One leucine gets more attention than any other residue at this site on UPF0122 protein BN85306380, from Mycoplasmatota. It belongs to a hydrophobic patch on the target's helices, with acidic side chains to either side, and the nanobody we start from leans against it.

The target sequence: MDTLEKNQRLNALYSIYQDLLTEKQRLYFNAYYLDDYSLQEVATLFQVSRNAVFDQLKKTEEHLVKFEDVLKLNEQKEKRKAYLTSYFETKDTDYLIKLKEMDEI

The starting nanobody, numbered sequentially rather than by an antibody scheme: QVQLQESGGGLVQPGGSLRLSCAASGSISSISIMGWYRQPPGKQREWVATISSGGSILYADSVKGRFAISRDNAKNTVYLQMNDLKPEDTAVYYCNAMSGGAKSWGQGTQVTVSS

Backbone model:
Amino acid sequence: MDTLEKNQRLNALYSIYQDLLTEKQRLYFNAYYLDDYSLQEVATLFQVSRNAVFDQLKKTEEHLVKFEDVLKLNEQKEKRKAYLTSYFETKDTDYLIKLKEMDEI
Amino acid sequence: QVQLQESGGGLVQPGGSLRLSCAASGSISSISIMGWYRQPPGKQREWVATISSGGSILYADSVKGRFAISRDNAKNTVYLQMNDLKPEDTAVYYCNAMSGGAKSWGQGTQVTVSS
């Protein structure tokens, strides 16, 4: 997985699952991935070692992947987007039926 | 929109148990997940447990093995069984639901575990 694709995926998962993370995990993720601080700059900002920042970011990535493996909310979001796009391209109401079926509880 | 009403909080001694309930009403057909969060005194709200419409469950590490989330689809109600309660479990507990990408929150119910 190239770095751009990995970052795009992590940001998508973060937008869905950030409330399941600790405050510390969100602060580090925001600084590194959203605000573009380097590992060393994040370390300076939070008065920890560079290795502590790296370890916390890796743990946070693992949590986001685990949440998606179990809950599949990003996968469902992408499927809804695809059905909606297909409806606007084709005007085939079967895509609207598929969207309705996804939201069944 | 989805409306959520929590109940079941109270005062309990360490080692005790409580069962929280969260009843959902309104536009409930599109709810994808429901869950519990808590806000300890002087701290930010933190995640506790989540249950999906398909029955998948996740727990925060701090409660795993002591808390159990479940749901009753006929009543549109989610429960949190809290066992072996500790003083650090003291918090306002909030139910939430995600529907169409939007989150709804209840008013919260106080759980106090006195040491």
């Amino acid at each position: 997985m190239d770095t751009l694709e990995k970052n795009q995926r992590l940001n998508a998962l973060y937008s869905i699952y950030q409330d399941l993370l600790t405050e510390k995990q969100r602060l580090y993720f925001n600084a590194y991935y959203l605000d573009d601080y380097s590992l060393q700059e994040v370390a300076t900002l939070f008065q920890v070692s560079r290795n502590a920042v790296f370890d916390q970011l890796k743990k946070t990535e693992e949590h986001l992947v685990k949440f998606e493996d179990v809950l599949k909310l990003n996968e469902q979001k992408e499927k809804r987007k695809a059905y909606l796009t297909s409806y606007f391209e084709t005007k085939d109401t079967d895509y609207l039926i598929k969207l309705k079926e996804m939201d069944e509880i | 929109q989805v409306q959520l009403q929590e109940s079941g909080g109270g005062l309990v001694q360490p080692g005790g148990s409580l069962r929280l309930s969260c009843a959902a009403s309104g536009s409930i057909s599109s709810i994808s997940i429901m869950g519990w969060y808590r806000q300890p005194p002087g701290k930010q709200r933190e995640w506790v447990a989540t249950i999906s419409s398909g029955g998948s469950i996740l727990y925060a590490d701090s409660v795993k093995g002591r808390f159990a989330i479940s749901r009753d689809n006929a009543k549109n109600t989610v429960y949190l069984q809290m066992n072996d309660l500790k003083p650090e479990d003291t918090a306002v507990y909030y139910c939430n639901a995600m529907s169409g990408g939007a989150k709804s929150w209840g008013q919260g119910t106080q759980v106090t575990v006195s040491s």

All structures and binding effects here are computed, not measured, and they could be wrong.

That leucine is the target's Leu71, and the patch also includes Leu20, Phe67, Val70 and Leu73. The binder covers it with Ile33 from CDR1, Trp47 from the framework, and Thr50, Ser56 and Leu58 from CDR2. Elsewhere, the binder's Tyr37 and Lys103 meet the target's Asp19, its Gln44 hydrogen-bonds to Glu23, and its Ser30 touches Asp103. Each variant changes the binder and is compared with the baseline, the best design so far.

## Valine at 58

Within the binder, changing Leu58 to Val decreases predicted affinity for the target. Leu58 rests against the target's Phe67, Val70 and Leu71. Valine is a carbon shorter and may cover them less well in this setting, but the variant has no reliable modelled position to confirm that.

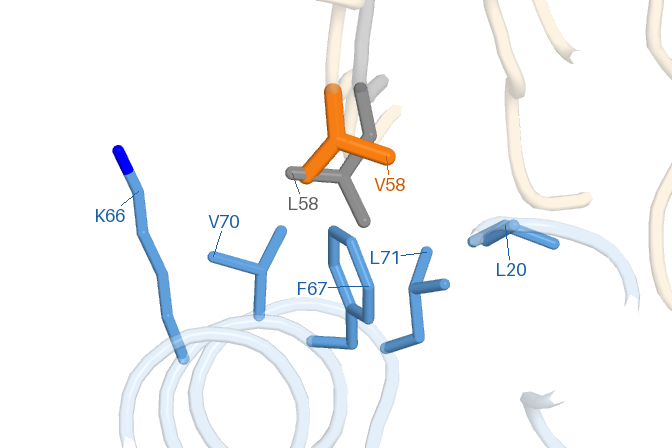
Leu58 to Val beside the target's Phe67, Val70 and Leu71, with the old side chain gray, the new one orange and target residues blue. Each close-up shows one of several predicted models, with close polar atoms joined by dashes; the discussion ignores those that don't recur across predictions.

## Methionine at 58

With Leu58 changed to Met, the modelled complex appears much less stable than the baseline. Methionine is hydrophobic too, but longer, unbranched and more flexible. Its placement is uncertain, though the result suggests that greasiness alone is not enough against the target's Phe67, Val70 and Leu71.

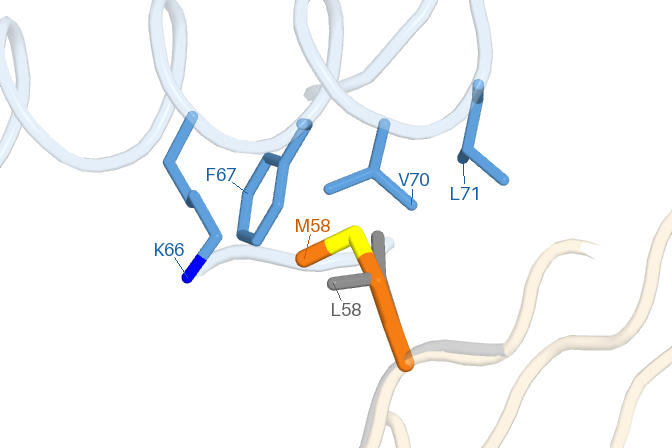
Leu58 to Met, overlaid on the baseline pose, near the target's Phe67, Val70 and Leu71.

## Positions 29 and 103

With Ser29 to Tyr and Lys103 to Asn, predicted binding worsens. Ser29, in CDR1, only grazes the target's Asp103 and Glu104, while Lys103, in CDR3, forms a salt bridge with Asp19. Neutral asparagine cannot replace that charge pairing, a plausible cost. With no dependable pose, though, the bulky tyrosine could equally be responsible.

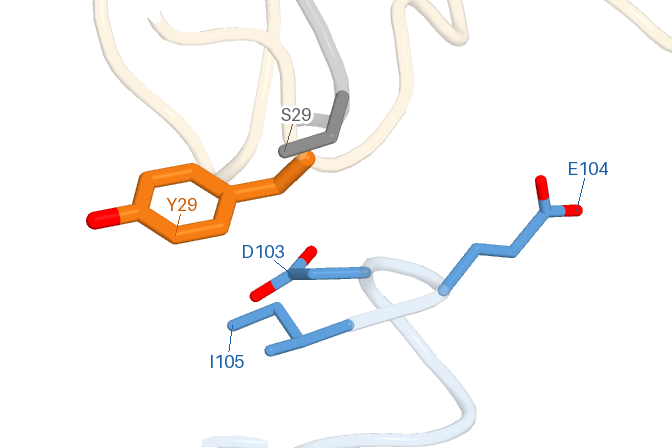
Ser29 to Tyr near the target's Asp103, Glu104 and Ile105.

## Positions 50 and 58

The computed verdict on Thr50 to Arg with Leu58 to Lys is much weaker binding. Both original residues touch the target's Leu71, and both replacements are long and positively charged. The model cannot settle on a pose, but burying charges against a hydrophobic patch is usually expensive. The starting design remains the baseline.

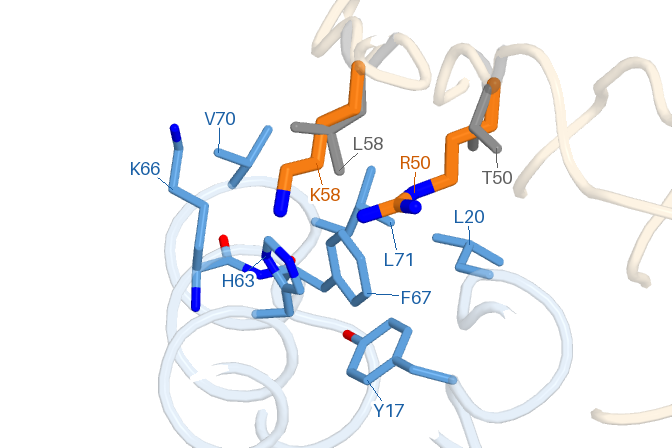
Thr50 to Arg and Leu58 to Lys, overlaid on the baseline pose, near the target's Leu20, Phe67, Val70 and Leu71.

## Positions 52 and 98

Changing Ser52 to Asn and Met98 to Arg strengthens predicted binding. In CDR2, Ser52 only brushes the target's Leu71, whereas Asn52 rests against it and hydrogen-bonds to its backbone. In CDR3, Met98 skims the target's Ile16 and Leu73, whereas Arg98 hydrogen-bonds to the Ile16 backbone.

Even hydrophobic residues offer polar backbone atoms, and reaching them seems to outweigh the loss of a hydrogen bond from the binder's Ser56 to the target's Val70 backbone. Neither change can take sole credit, and both enter the baseline.

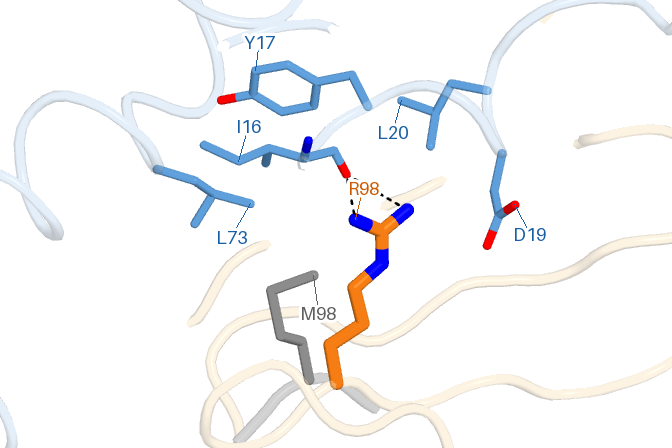
Met98 to Arg beside the target's Ile16, Asp19, Leu20 and Leu73.

## Positions 52 and 98 again

The variant with Asn52 to Trp and Arg98 to Leu looks like a far worse binder in the prediction, and no convincing pose emerges. Leucine's side chain cannot hydrogen-bond to the target's Ile16, and tryptophan may be too large for asparagine's place beside Leu71. Their separate effects are unknown.

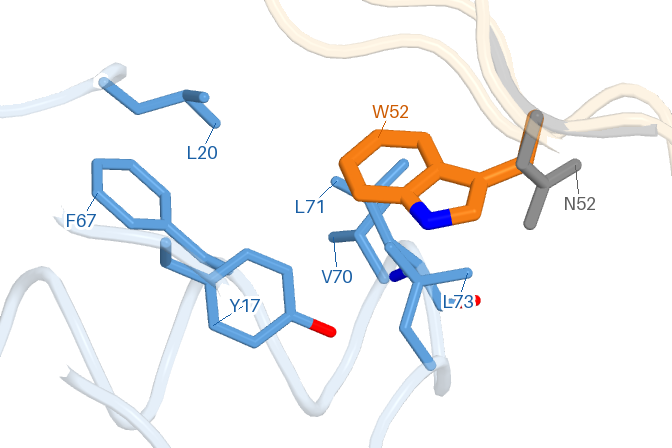
Asn52 to Trp, overlaid on the baseline pose, near the target's Val70, Leu71 and Leu73.

## Leucine at 33

Changing Ile33 to Leu in CDR1 increases the binder's predicted affinity. Isoleucine contacts the target's Leu73, and leucine keeps that contact while also reaching Leu71. The two are isomers, so the gain probably comes from shape: leucine branches farther from the backbone. Leu33 joins the baseline.

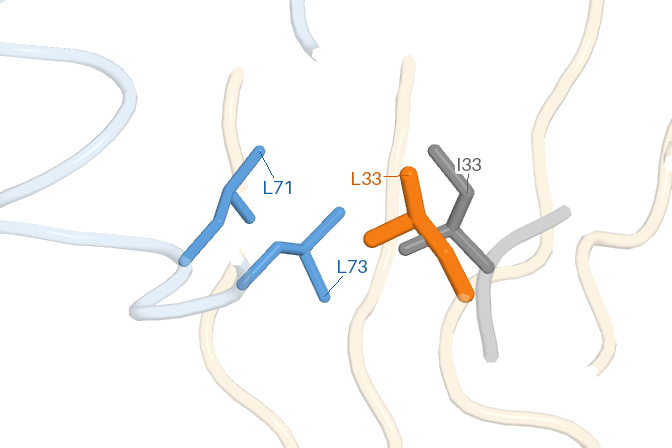
Ile33 to Leu beside the target's Leu71 and Leu73.

## Positions 32, 53, 58 and 100

Carrying Ser32 to Leu, Ser53 to Arg, Leu58 to Val and Gly100 to Arg, the modelled complex appears more stable than the baseline. Ser53 in CDR2 and Gly100 in CDR3 have no lasting target contact, but each arginine forms a salt bridge with the target's Asp103. Both also come near the target's positively charged Arg80, with Arg100 lying against it. The attraction may outweigh that repulsion.

Leu32, like the serine before it, is at the fringe. The binder's Gln44 loses its close fit against the target's Glu23 but keeps the hydrogen bond. Val58 retains leucine's contacts with the target's Phe67, Val70 and Leu71, so a change that was unfavorable alone in the starting design is accommodated here, though not necessarily helpful. All four changes carry forward.

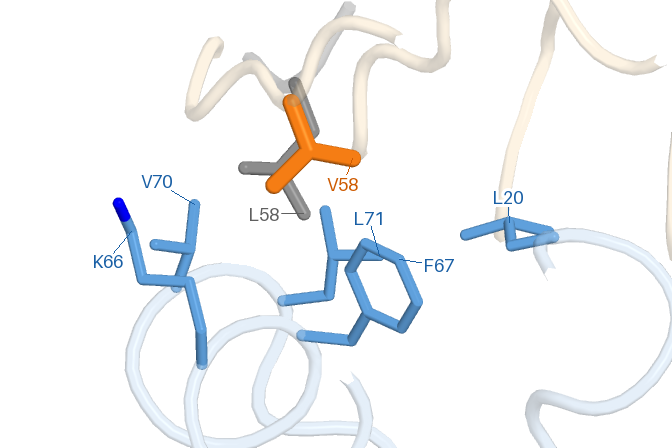
Leu58 to Val beside the target's Phe67, Val70 and Leu71.

## Positions 53 and 103

With Arg53 to Tyr and Lys103 to Gln, predicted binding worsens sharply. These changes remove the charges that pair with the target's Asp103 and Asp19, respectively. There is no trustworthy pose to inspect, but weakening both acidic anchors at once is a likely explanation.

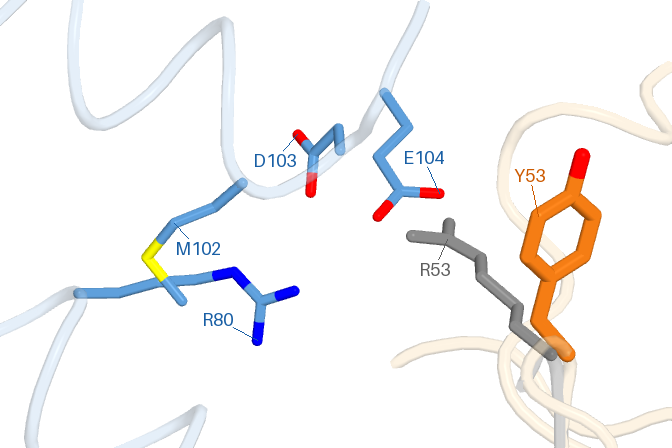
Arg53 to Tyr, overlaid on the baseline pose, near the target's Arg80, Met102 and Asp103.

## Positions 101 and 102

For Gly101 to Arg with Ala102 to Gly, the computed verdict is steady binding. Neither CDR3 position keeps up contact with the target, before or after. An added positive charge seems to offer little without a partner in reach, and the baseline stays.

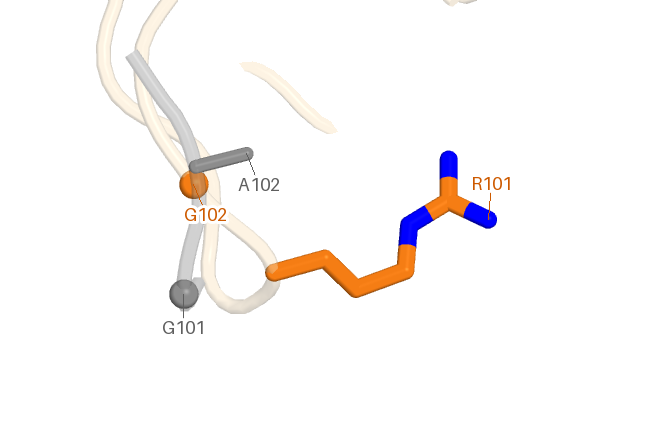
Gly101 to Arg and Ala102 to Gly, with no target residue near enough to draw.

## Positions 33, 52, 58 and 98

Together, Leu33 to Phe, Asn52 to Leu, Val58 to Thr and Arg98 to Gly greatly weaken predicted binding. The side chains that hydrogen-bond to the target's Leu71 and Ile16 backbones are gone, while a large ring and a hydroxyl arrive at positions facing the hydrophobic patch. Any of these could matter, and the binder's placement is too uncertain to say which.

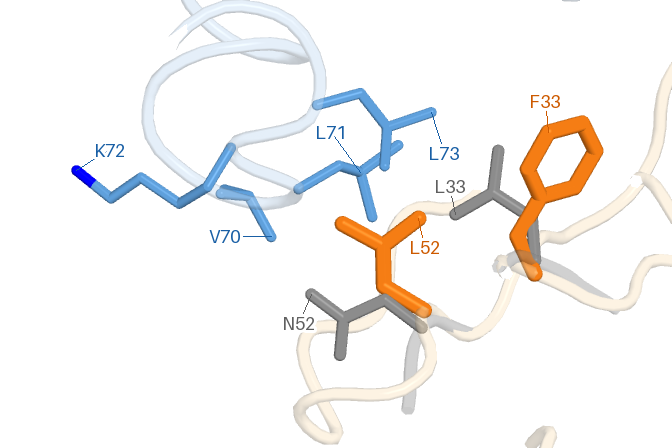
Leu33 to Phe and Asn52 to Leu, overlaid on the baseline pose, near the target's Val70, Leu71 and Leu73.

## Positions 33, 53, 58 and 98

The variant with Leu33 to Phe, Arg53 to Leu, Val58 to Ile and Arg98 to Tyr is predicted to be a far worse binder. Leu53 cannot form a salt bridge with the target's Asp103, and Tyr98 may not reproduce arginine's bond to Ile16. Phe33 and Ile58 add bulk by the target's Leu71. Without a credible pose, crowding and lost polar contacts both remain guesses.

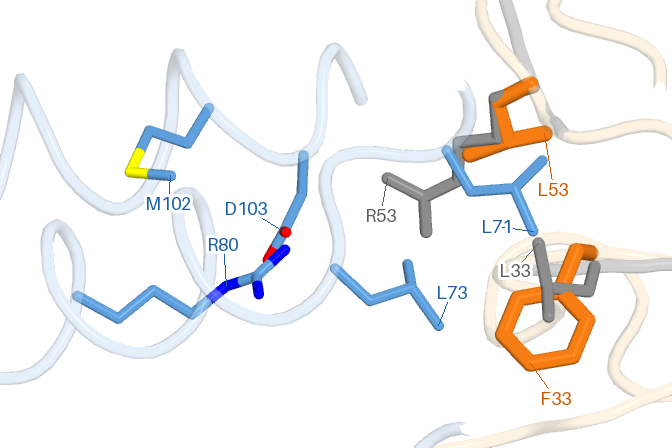
Leu33 to Phe and Arg53 to Leu, overlaid on the baseline pose, near the target's Leu71, Leu73, Arg80 and Asp103.

## Asparagine at 56

Changing Ser56 to Asn leaves predicted affinity about the same. Both small polar side chains sit against the target's Val70, and the amide finds no new partner. The baseline keeps serine.

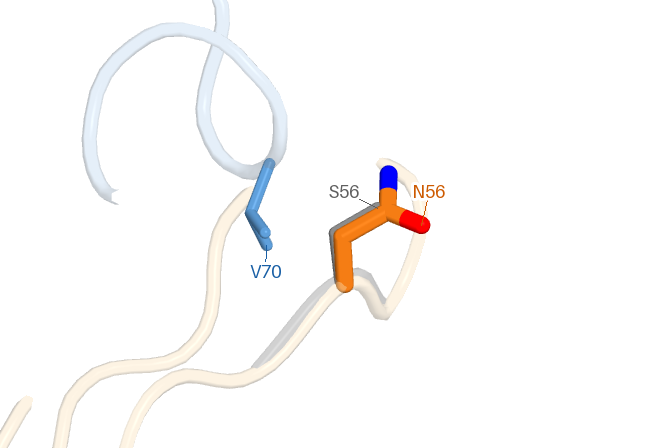
Ser56 to Asn beside the target's Val70.

## Positions 56, 57, 98 and 100

Carrying Ser56 to Asn, Ile57 to Ala, Arg98 to Trp and Arg100 to Thr, the modelled complex appears about as stable as the baseline. Positions 56 and 57 relate to the target's Val70 much as before. Trp98 gives up the backbone bond to the target's Ile16 but spreads across Ile16, Leu20 and Leu73. Thr100 loses the salt bridge to the target's Asp103, along with the contact and possible repulsion at Arg80.

Meanwhile, the binder's Asn52 gains a hydrogen bond to the target's Val70 backbone, and its Tyr37 loses touch with Asp19. Gains and losses may cancel, so neither replaced arginine looks indispensable in this combination. None of the changes is kept.

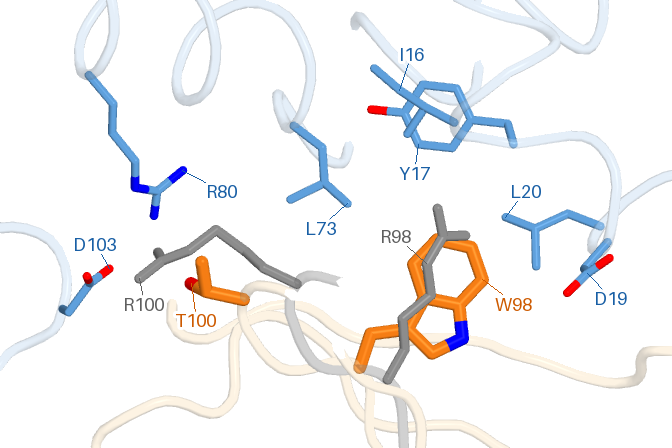
Arg98 to Trp and Arg100 to Thr near the target's Ile16, Leu20, Leu73, Arg80 and Asp103.

## Tyrosine at 57

With Ile57 changed to Tyr, predicted binding holds. Either side chain at this CDR2 position only grazes the target's Val70. The binder's Gln44 loses its hydrogen bond to the target's Glu23 with little apparent cost. Ile57 stays.

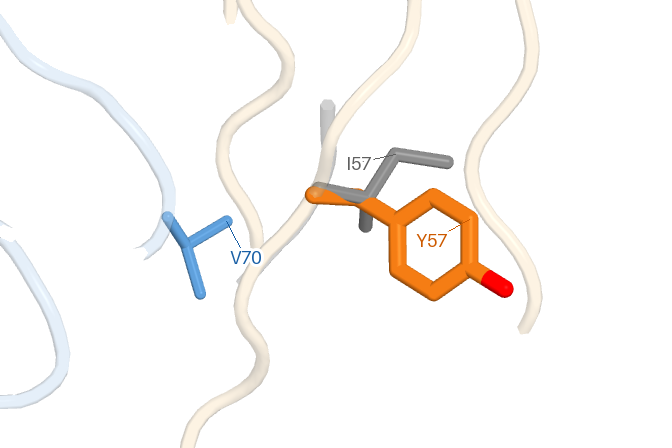
Ile57 to Tyr near the target's Val70.

## Alanine at 29

The computed verdict on Ser29 to Ala is essentially unchanged binding. Serine has no persistent target contact in this baseline, and alanine only skims the target's Asp103. The hydroxyl seems to matter little, and the change is not adopted.

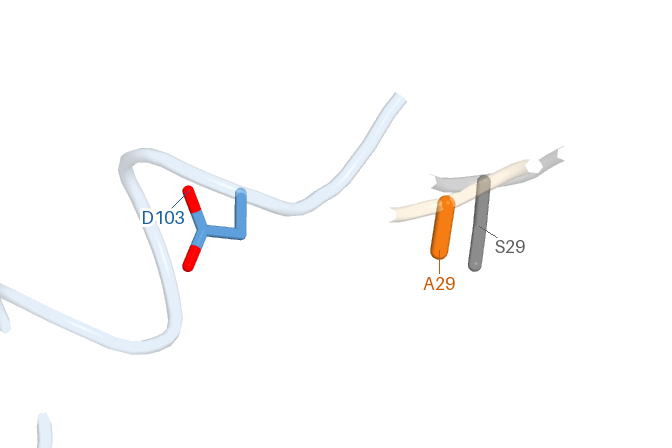
Ser29 to Ala near the target's Asp103.

## Phenylalanine at 50

Changing Thr50 to Phe greatly weakens predicted binding. Threonine sits against the target's Leu71, but the ring contacts Leu20 instead. The binder's Trp47 gains a hydrogen bond to the Leu20 backbone, while its Leu33 loses the target's Leu73 and its Tyr37 loses Asp19. The ring appears too large for this spot, disturbing the fit around it.

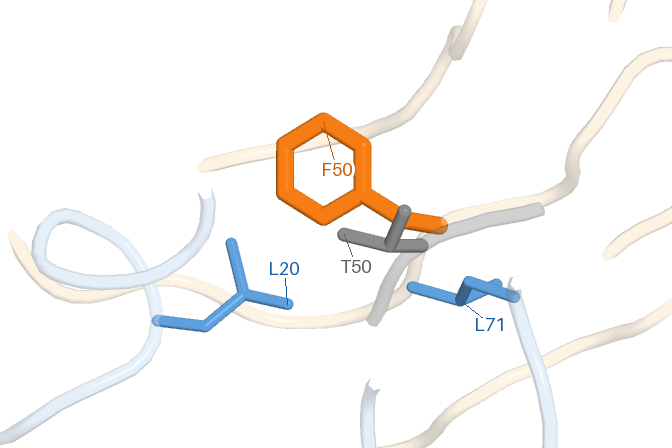
Thr50 to Phe beside the target's Leu20 and Leu71.

## Proline at 56

The Ser56 to Pro variant looks like a much worse binder in the prediction. Proline still touches the target's Val70, and the binder's Leu32 gains contact with Leu73, but Asn52 no longer nestles against Leu71. Those small shifts hardly explain so large a drop. Since asparagine is tolerated here, proline's rigid backbone may be straining CDR2.

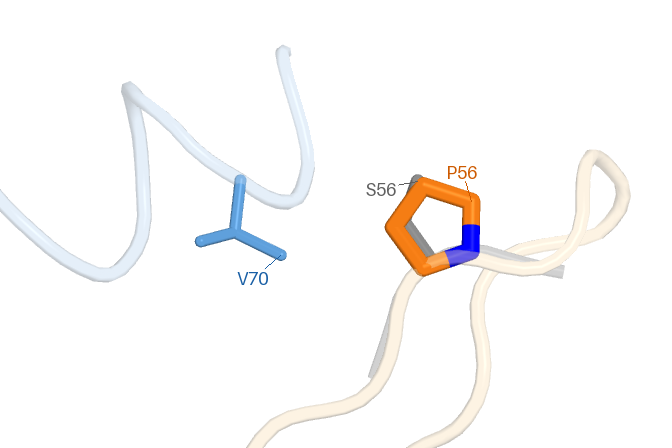
Ser56 to Pro beside the target's Val70.

## What this target wants

The best design overall carries Ser32 to Leu, Ile33 to Leu, Ser52 to Asn, Ser53 to Arg, Leu58 to Val, Met98 to Arg and Gly100 to Arg. It is predicted to bind far better than the start, with a confidently modelled interface.

Its sequence: QVQLQESGGGLVQPGGSLRLSCAASGSISSILLMGWYRQPPGKQREWVATINRGGSIVYADSVKGRFAISRDNAKNTVYLQMNDLKPEDTAVYYCNARSRGAKSWGQGTQVTVSS

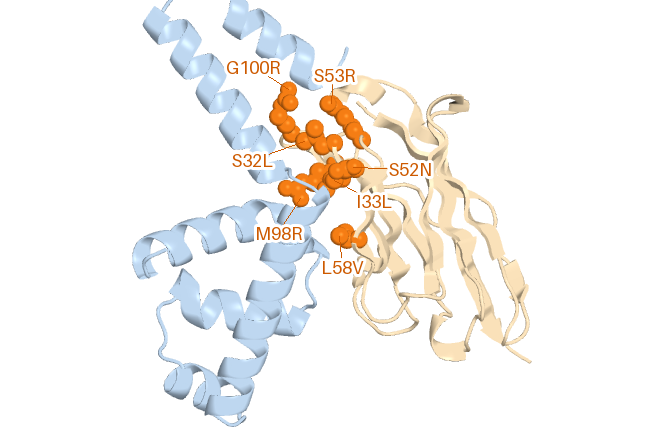
The final complex, with the target pale blue, the binder pale orange and side chains that differ from the start as orange spheres.

The predictions favor a closely fitted cover over the target's Leu71 and its hydrophobic neighbors. On the binder, that means leucine at 33, the framework's Trp47, a compact threonine at 50, a small polar residue at 56, and a branched hydrophobic residue at 58, where valine's suitability depends on context. Asn52 adds a hydrogen bond to the target's Leu71 backbone. Position 98 can reach the target's Ile16 backbone with arginine or, in one combination, cover the nearby hydrophobic surface with tryptophan.

Around that core, the predictions favor positive charges with acidic partners: the binder's Lys103 for the target's Asp19, and its Arg53 and the seemingly more replaceable Arg100 for Asp103. The binder's Tyr37 and Gln44 round out the interface, while positions 57, 101 and 102 appear permissive.

The predictions argue against phenylalanine at 50, methionine at 58 and proline at 56. Less certainly, because the changes came in groups, they also disfavor charges at 50 and 58, large rings at 33 and 52, and removing the positive charges at 53 and 103.